# Substitutions in a nanobody designed against an archaeal CARDB domain-containing protein

The target was a CARDB domain-containing protein from Archaea.

Target sequence: MHTAYQGGISIASQELSTELIHINAQLTHVRGRIRLDGQIYNNGKHPIEKIKIAACYNRADISSIGPSGDTLHYLLPGQTYEVSIWLEPRASAENIIIGLKVRAKSNGDSIRNTVYLEPFDLKIKGRPYQNDRRYLGL

Starting nanobody, numbered sequentially along the chain: DVQLQESGGGLVQAGGSLRLSCAASGSLLDMDDVGWWRQAPGKEREFVARIDSDGETRLADSVKGRFTISIDSAENTLALQMNRLKPEDTAVYYCFAQDSQIYWGQGTQVTVSS

Co-folded model of the target and the binder:
């Protein structure tokens, strides 16, 4: 996934892995807006179905969200599903925490996970990760 | 909107214990996640612990084995039991809950003296 390359500055990233699903999430700052990118990998042995993905945030930090990407009916083992959600931040917000919420089913088991990205400030404290330890995982 | 209110913070000696509570205006069992973050002076807010809707808990590595998170469904309160406290645990502790939104409490101060 190369979302940080497309004209934006990487702010935060996080991942979460279970026996059924692996989730990567990245935040990119693009000219005053924030893009939340998610990649969902089927880590299990059965299809993942009924996939619902949403951004979670405090309304004091984010004024609105844009539409999510395409809908995929199911995700076979070893496949990746990708989504992007635009977020409209409020000015001067600090200690912003964004979550990527994933709900789905696999072989009768419920998948209910939220990945919380690293806290950030909109006073441009994010940088592309190259040789800096500022992007720490949860 | 769900309103959260923490209590139970205070001053404690290193090695001691504290129990934080968080009362909620809405059902905690209806949330996707409930939990605790903390913020020490001059540092970014840091994840501490959470419980998801399946009752599964996650704790930060720095508190595993020392902190326990639980929900009292009858009282609709979230608790954080903190044992073997260290000066490094000194922070404002924030209760959080998450559905389509993230809700924060106002925070409660925990100070661990050496």
């Amino acid at each position: 996934m190369h979302t940080a390359y497309q004209g934006g500055i990487s702010i935060a990233s996080q991942e979460l892995s279970t026996e059924l699903i692996h989730i990567n999430a990245q935040l990119t700052h693009v000219r005053g807006r924030i893009r939340l990118d998610g990649q969902i990998y089927n880590n299990g042995k059965h299809p993942i179905e009924k996939i619902k993905i949403a951004a979670c945030y405090n309304r004091a930090d984010i004024s609105s969200i844009g539409p999510s990407g395409d809908t995929l009916h199911y995700l076979l083992p070893g496949q990746t599903y990708e989504v992007s959600i635009w977020l409209e931040p409020r000015a001067s917000a600090e200690n912003i925490i964004i979550g990527l919420k994933v709900r789905a089913k696999s072989n009768g088991d419920s998948i209910r996970n939220t990945v919380y990205l690293e806290p950030f400030d909109l006073k441009i404290k994010g940088r592309p990760y190259q040789n800096d330890r500022r992007y720490l995982g949860l | 909107d769900v309103q959260l209110q923490e209590s139970g913070g205070g001053l404690v000696q290193a090695g001691g214990s504290l129990r934080l509570s968080c009362a909620a205006s809405g059902s905690l069992l209806d949330m996707d996640d409930v939990g605790w973050w903390r913020q020490a002076p001059g540092k970014e807010r840091e994840f501490v612990a959470r419980i998801d809707s399946d009752g599964e808990t996650r704790l930060a590595d720095s508190v595993k084995g020392r902190f326990t998170i639980s929900i009292d469904s009858a009282e609709n309160t979230l608790a954080l039991q903190m044992n073997r406290l260290k000066p490094e645990d000194t922070a404002v502790y924030y209760c959080f809950a998450q559905d389509s939104q993230i809700y924060w409490g106002q925070g409660t101060q925990v100070t661990v003296s050496s």

All structures and effects on binding were computed predictions, not measurements.

## Trial 1: proline in place of Ile102

Proline in place of Ile102, in the binder's CDR3 loop, was expected to reduce affinity sharply. The isoleucine had rested against target Cys56, Tyr57, Ile97 and Tyr116, with backbone hydrogen bonds to Tyr57 and Asn58. The variant could not be placed reliably on the target. Proline restricts the backbone and lacks isoleucine's reach, so it may have disturbed both kinds of contact.

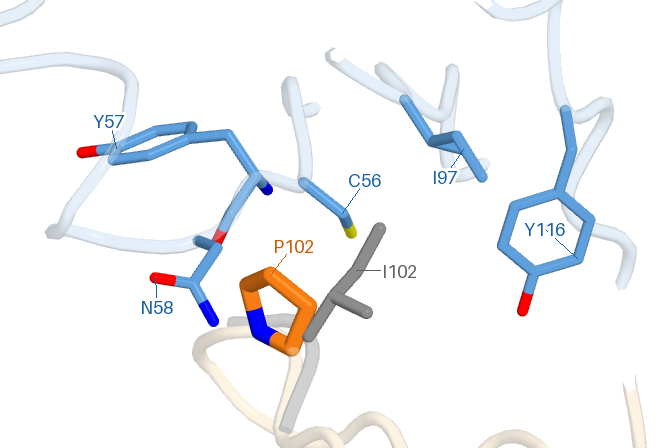
Proline (orange) in place of binder Ile102 (gray), overlaid on the parent pose, with target Cys56, Tyr57, Asn58, Ile97 and Tyr116 in blue. Throughout, dashed lines are the polar contacts of just the one model drawn; the text counts only contacts that most of the models share.

## Trial 2: lysine in place of Asp33, arginine in place of Gln98

A large reduction in affinity was predicted for lysine in place of Asp33 (CDR1) together with arginine in place of Gln98 (CDR3). Both original residues had touched and hydrogen-bonded to target Tyr116, and the glutamine had also engaged target Cys56 and Thr114. No dependable binding mode emerged. Two long cationic side chains probably fitted this polar network poorly, although their effects could not be separated.

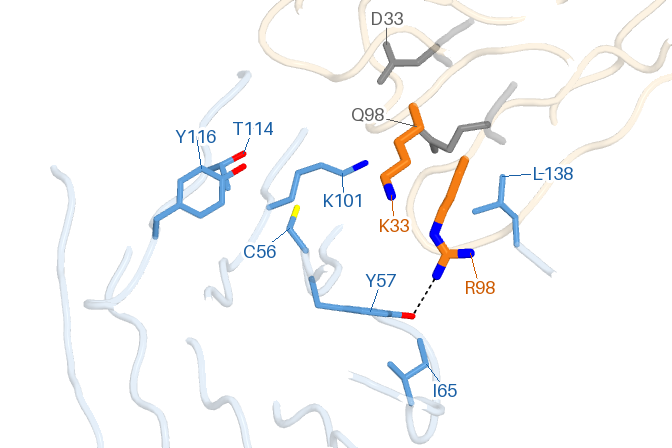
Lysine in place of binder Asp33 and arginine in place of Gln98, with target Cys56, Lys101, Thr114 and Tyr116.

## Trial 3: valine in place of Ile102

With valine in place of Ile102 in CDR3, expected affinity fell steeply, and the binder's position became uncertain. Valine can form the same backbone hydrogen bonds as isoleucine but is one carbon smaller. Taken with the proline result, this suggested that the side chain needed to fill the space among target Cys56, Tyr57, Ile97 and Tyr116.

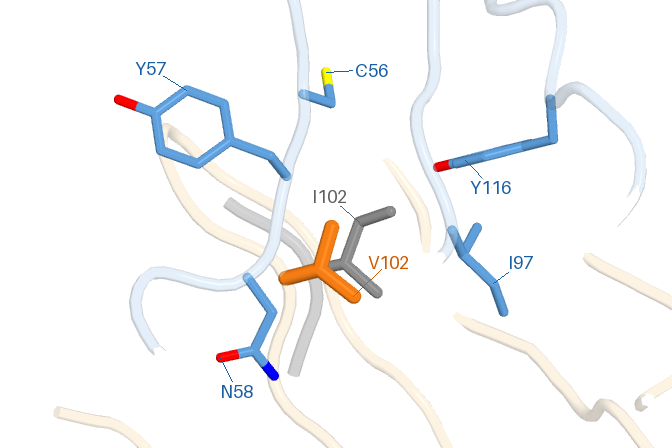
Valine in place of binder Ile102, with target Cys56, Tyr57, Asn58, Ile97 and Tyr116.

## Trial 4: serine in place of Asp54, proline in place of Phe96

Combining serine in place of Asp54 (CDR2) with proline in place of Phe96 (CDR3) was expected to reduce affinity greatly. The aspartate had formed a salt bridge with target Arg112, and the phenylalanine had lain against target Tyr116. No convincing complex was obtained. The lost charge pair, the missing aromatic ring or backbone strain from proline could each have contributed.

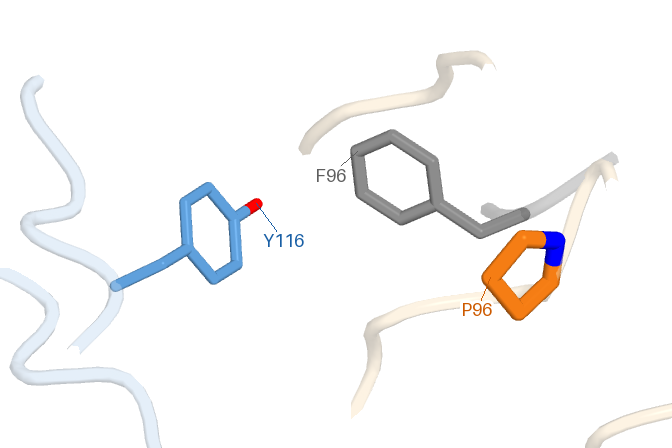
Proline in place of binder Phe96, overlaid on the parent pose, with target Tyr116.

## Trial 5: arginine in place of Ser100

Arginine in place of Ser100, in CDR3, left predicted affinity essentially unchanged. The serine had only grazed target Ala55, Cys56 and Tyr57, whereas the arginine contacted target Ala54 and made a main-chain hydrogen bond with Tyr57. Binder Ile102 gained packing against target Asn58, but binder Gln98 lost its hydrogen bond to target Thr114 and its packing against Thr114 and Tyr116. These gains and losses may have cancelled, and the substitution was not kept.

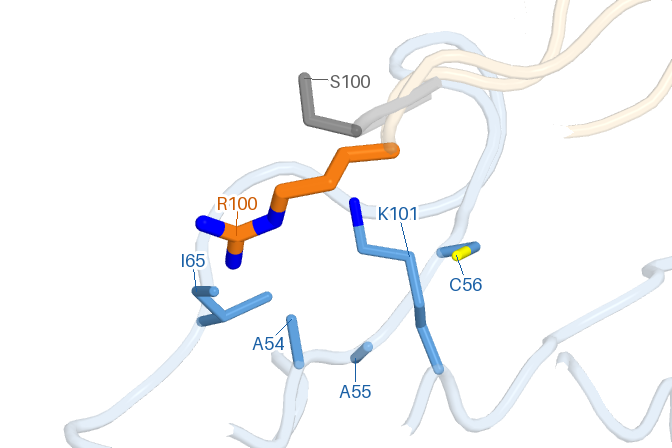
Arginine in place of binder Ser100, with target Ala54, Ala55, Cys56, Ile65 and Lys101.

## Trial 6: leucine in place of Asp33

Leucine in place of Asp33, in CDR1, was expected to reduce affinity severely. The aspartate had hydrogen-bonded to target Tyr116, and the variant had no well-defined position on the target. Leucine branches as aspartate does, but its side chain cannot form hydrogen bonds, which suggested that nonpolar contact alone was insufficient here.

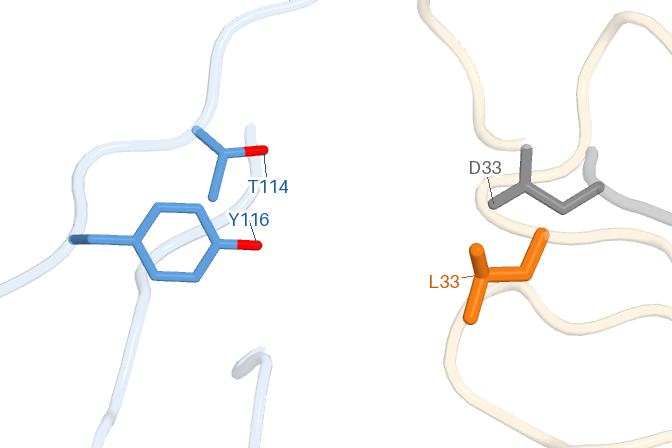
Leucine in place of binder Asp33, with target Thr114 and Tyr116.

## Trial 7: serine in place of Asp33

For serine in place of Asp33 in the binder, the prediction was a large loss of affinity. The modelled complex was too uncertain to assign contacts. Serine can form hydrogen bonds, but its shorter side chain may not have reached target Tyr116 as the aspartate had.

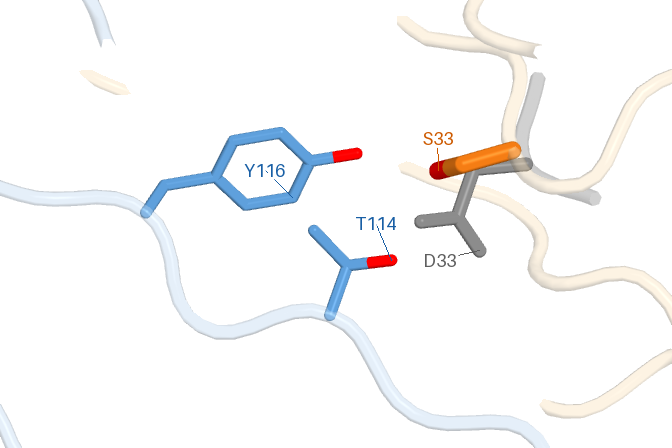
Serine in place of binder Asp33, with target Thr114 and Tyr116.

## Trial 8: aspartate in place of Ser53, tyrosine in place of Ser100

Aspartate in place of Ser53 (CDR2) and tyrosine in place of Ser100 (CDR3) were together expected to reduce affinity. At position 53, a hydrogen bond to target Arg112 gave way to a salt bridge and packing with the same residue. The tyrosine merely brushed target Ala55, Cys56, Tyr57 and Lys101. These contacts did not explain the decline, which could not be assigned to either substitution.

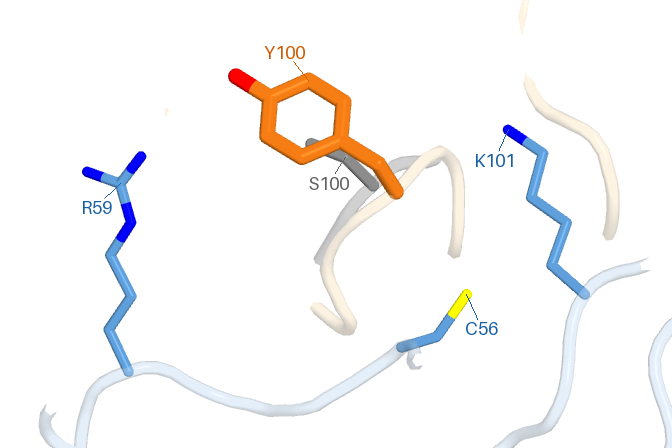
Tyrosine in place of binder Ser100, with target Cys56, Arg59 and Lys101.

## Trial 9: arginine in place of Asp33

Predicted affinity dropped sharply with arginine in place of Asp33 in CDR1, and no reliable complex was found. A compact hydrogen-bond acceptor had been exchanged for a long, positively charged donor, which probably could not reproduce the contact with target Tyr116. The starting nanobody remained the parent sequence.

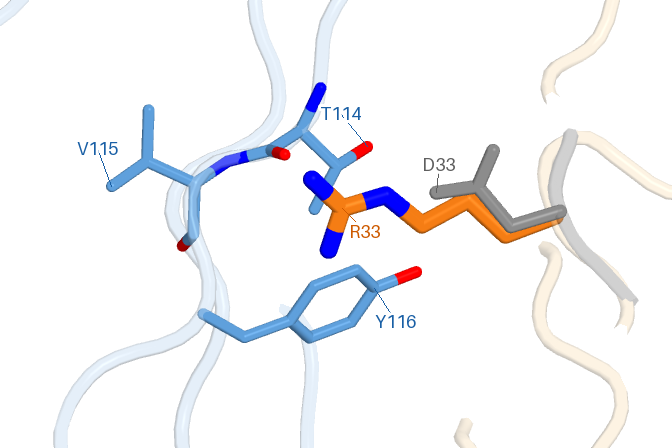
Arginine in place of binder Asp33, overlaid on the parent pose, with target Thr114, Val115 and Tyr116.

## Trial 10: glutamate in place of Arg58, aspartate in place of Ser100

Glutamate in place of Arg58 (CDR2) and aspartate in place of Ser100 (CDR3) were together expected to enhance affinity. The arginine had leaned on target Leu16, whereas the glutamate made no lasting contact. The aspartate turned a marginal position into a salt bridge with target Lys101. New packing also appeared between binder Asp32 and target Arg103, and between binder Trp37 and target Tyr116.

The added charge pair was a plausible source of the gain, although this trial did not isolate it. Both substitutions were carried into the parent sequence.

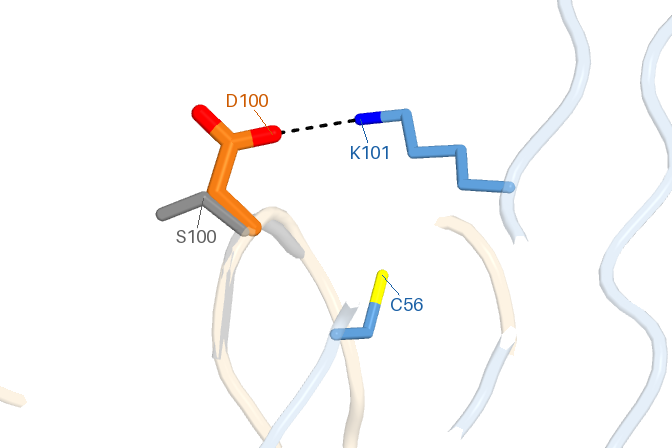
Aspartate in place of binder Ser100, with target Cys56 and Lys101.

## Trial 11: asparagine in place of Asp32, glutamate in place of Asp33

Two CDR1 substitutions, asparagine in place of Asp32 and glutamate in place of Asp33, lowered expected affinity relative to the new parent sequence. Position 32 traded salt bridges with target Lys101 and Arg103 for a hydrogen bond to Arg103, while the glutamate preserved the contacts with target Tyr116.

Binder Trp37, Arg50 and Gln98 lost packing against target Pro119, Tyr116 and Thr114, respectively. Binder Asp100 gained a main-chain hydrogen bond with target Tyr57, and binder Ile102 gained packing against target Asn58. Removing the charge at position 32 may have been the main cost, but the longer glutamate could also have shifted its neighbours. Neither substitution was kept.

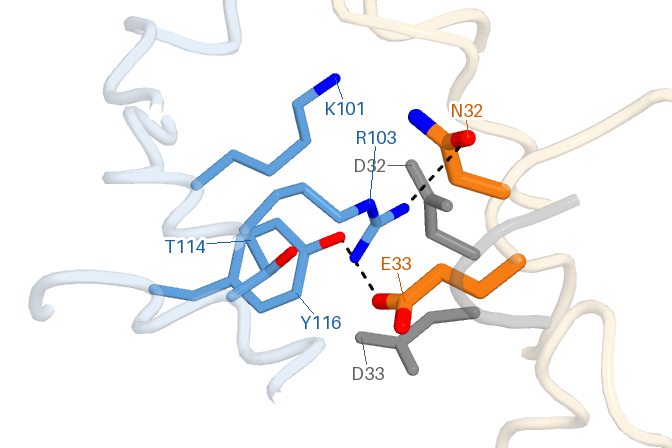
Asparagine in place of binder Asp32 and glutamate in place of Asp33, with target Lys101, Arg103, Thr114 and Tyr116.

## Trial 12: asparagine in place of Asp33

Asparagine in place of Asp33, in CDR1, was expected to enhance affinity. The amide kept the hydrogen bond to target Tyr116 and added one to target Thr114. Packing against that tyrosine was lost at this position, as was packing between binder Asp32 and target Arg103.

Asparagine is nearly the same size as aspartate but can both donate and accept hydrogen bonds. The position therefore appeared to favor a polar group at this particular reach, with no need for negative charge, consistent with the leucine, serine and arginine results. The substitution joined the parent sequence.

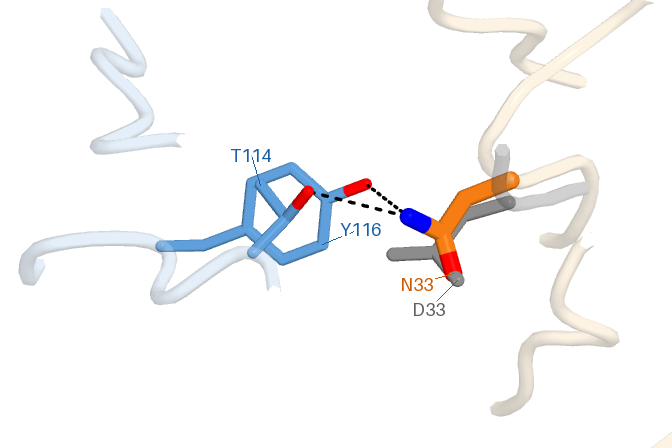
Asparagine in place of binder Asp33, with target Thr114 and Tyr116.

## Trial 13: glutamate in place of Arg50

Glutamate in place of Arg50, in CDR2, brought a large predicted reduction in affinity. The arginine had hydrogen-bonded to the backbone of target Thr114 and lain against target Tyr116. The variant could not be positioned with confidence. Glutamate is shorter and cannot donate a hydrogen bond to a backbone carbonyl, so it probably supported neither contact.

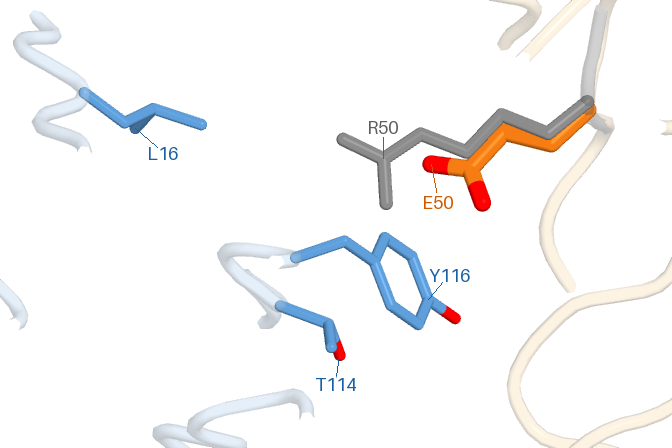
Glutamate in place of binder Arg50, with target Leu16, Thr114 and Tyr116.

## Trial 14: isoleucine in place of Asp100

Isoleucine in place of Asp100, in CDR3, was expected to reduce affinity greatly. The salt bridge with target Lys101 disappeared. The isoleucine made a main-chain hydrogen bond with target Tyr57, and binder Gln101 gained one to the backbone of target Arg59, but these apparently did not compensate. The result supported a role for the charge pair, although isoleucine's branched bulk may have carried its own cost.

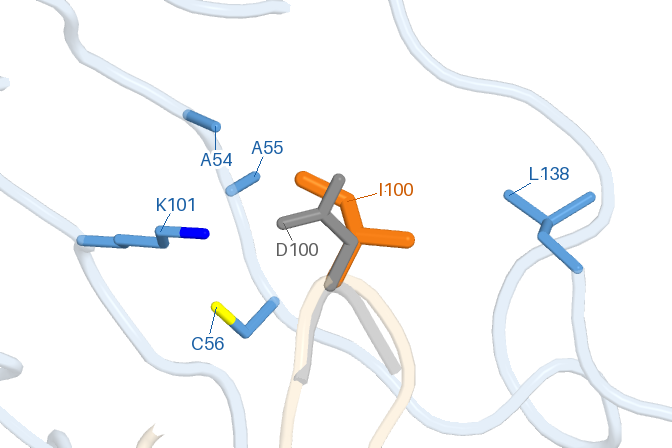
Isoleucine in place of binder Asp100, with target Ala54, Ala55, Cys56, Lys101 and Leu138.

## Trial 15: phenylalanine in place of Asp32

With phenylalanine in place of Asp32 in CDR1, expected affinity fell far below that of the parent sequence. The aspartate had formed salt bridges with target Lys101 and Arg103, and the variant yielded no trustworthy complex. A bulky, uncharged ring was probably a poor partner for this basic patch, in line with the decline when asparagine occupied the position in trial 11.

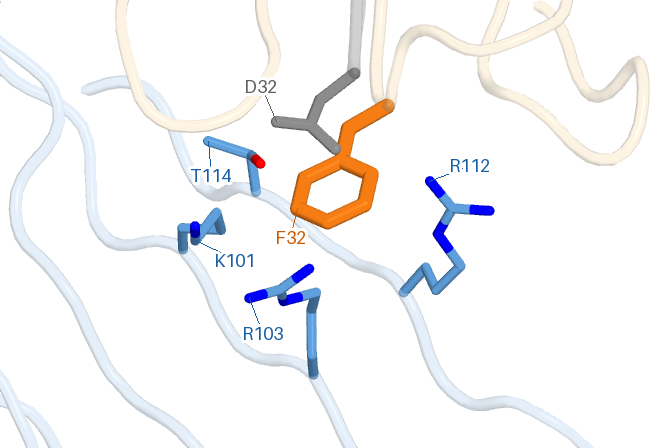
Phenylalanine in place of binder Asp32, with target Lys101, Arg103, Arg112 and Thr114.

## Final design: asparagine in place of Asp33, glutamate in place of Arg58, aspartate in place of Ser100

The best design was the parent sequence established in trial 12. Together, its three substitutions were expected to enhance affinity greatly over the starting nanobody, and its interface was predicted with moderate confidence.

Final sequence: DVQLQESGGGLVQAGGSLRLSCAASGSLLDMDNVGWWRQAPGKEREFVARIDSDGETELADSVKGRFTISIDSAENTLALQMNRLKPEDTAVYYCFAQDDQIYWGQGTQVTVSS

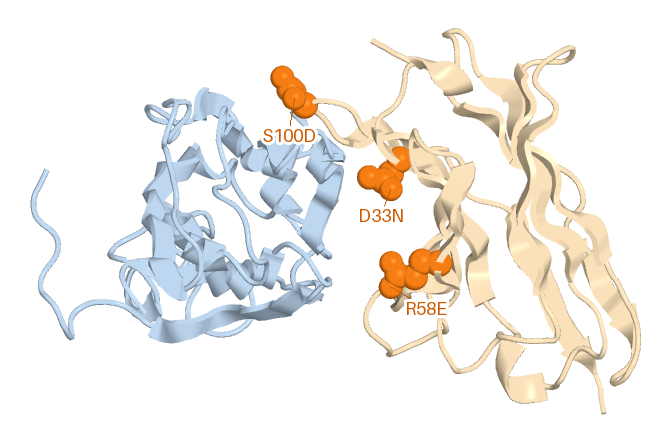
The final complex, with the target in pale blue, the binder in pale orange and the substituted side chains as orange spheres.

## What the predictions favored

The predictions favored aspartates at binder positions 32 and 100, facing the basic patch of target Lys101 and Arg103. Around target Thr114 and Tyr116, they favored precisely placed hydrogen bonds from binder Asn33, Arg50 and Gln98, alongside aromatic packing from binder Trp37 and Phe96. Isoleucine was preferred at binder position 102, where it fitted against target Cys56, Tyr57 and Ile97 and paired with the Tyr57 backbone. Other contacts, including binder Trp104 with target Ile97 and binder Asp1 and Gln101 with target Arg59, were retained but never tested by substitution.

The binder substitutions to avoid were hydrophobic residues at positions 32 and 100, proline or valine at 102, charge reversal at 50, and nonpolar, shorter or long basic side chains at 33. Positions 53, 54, 58, 96 and 98 were changed only in paired substitutions, so their individual preferences remained unresolved.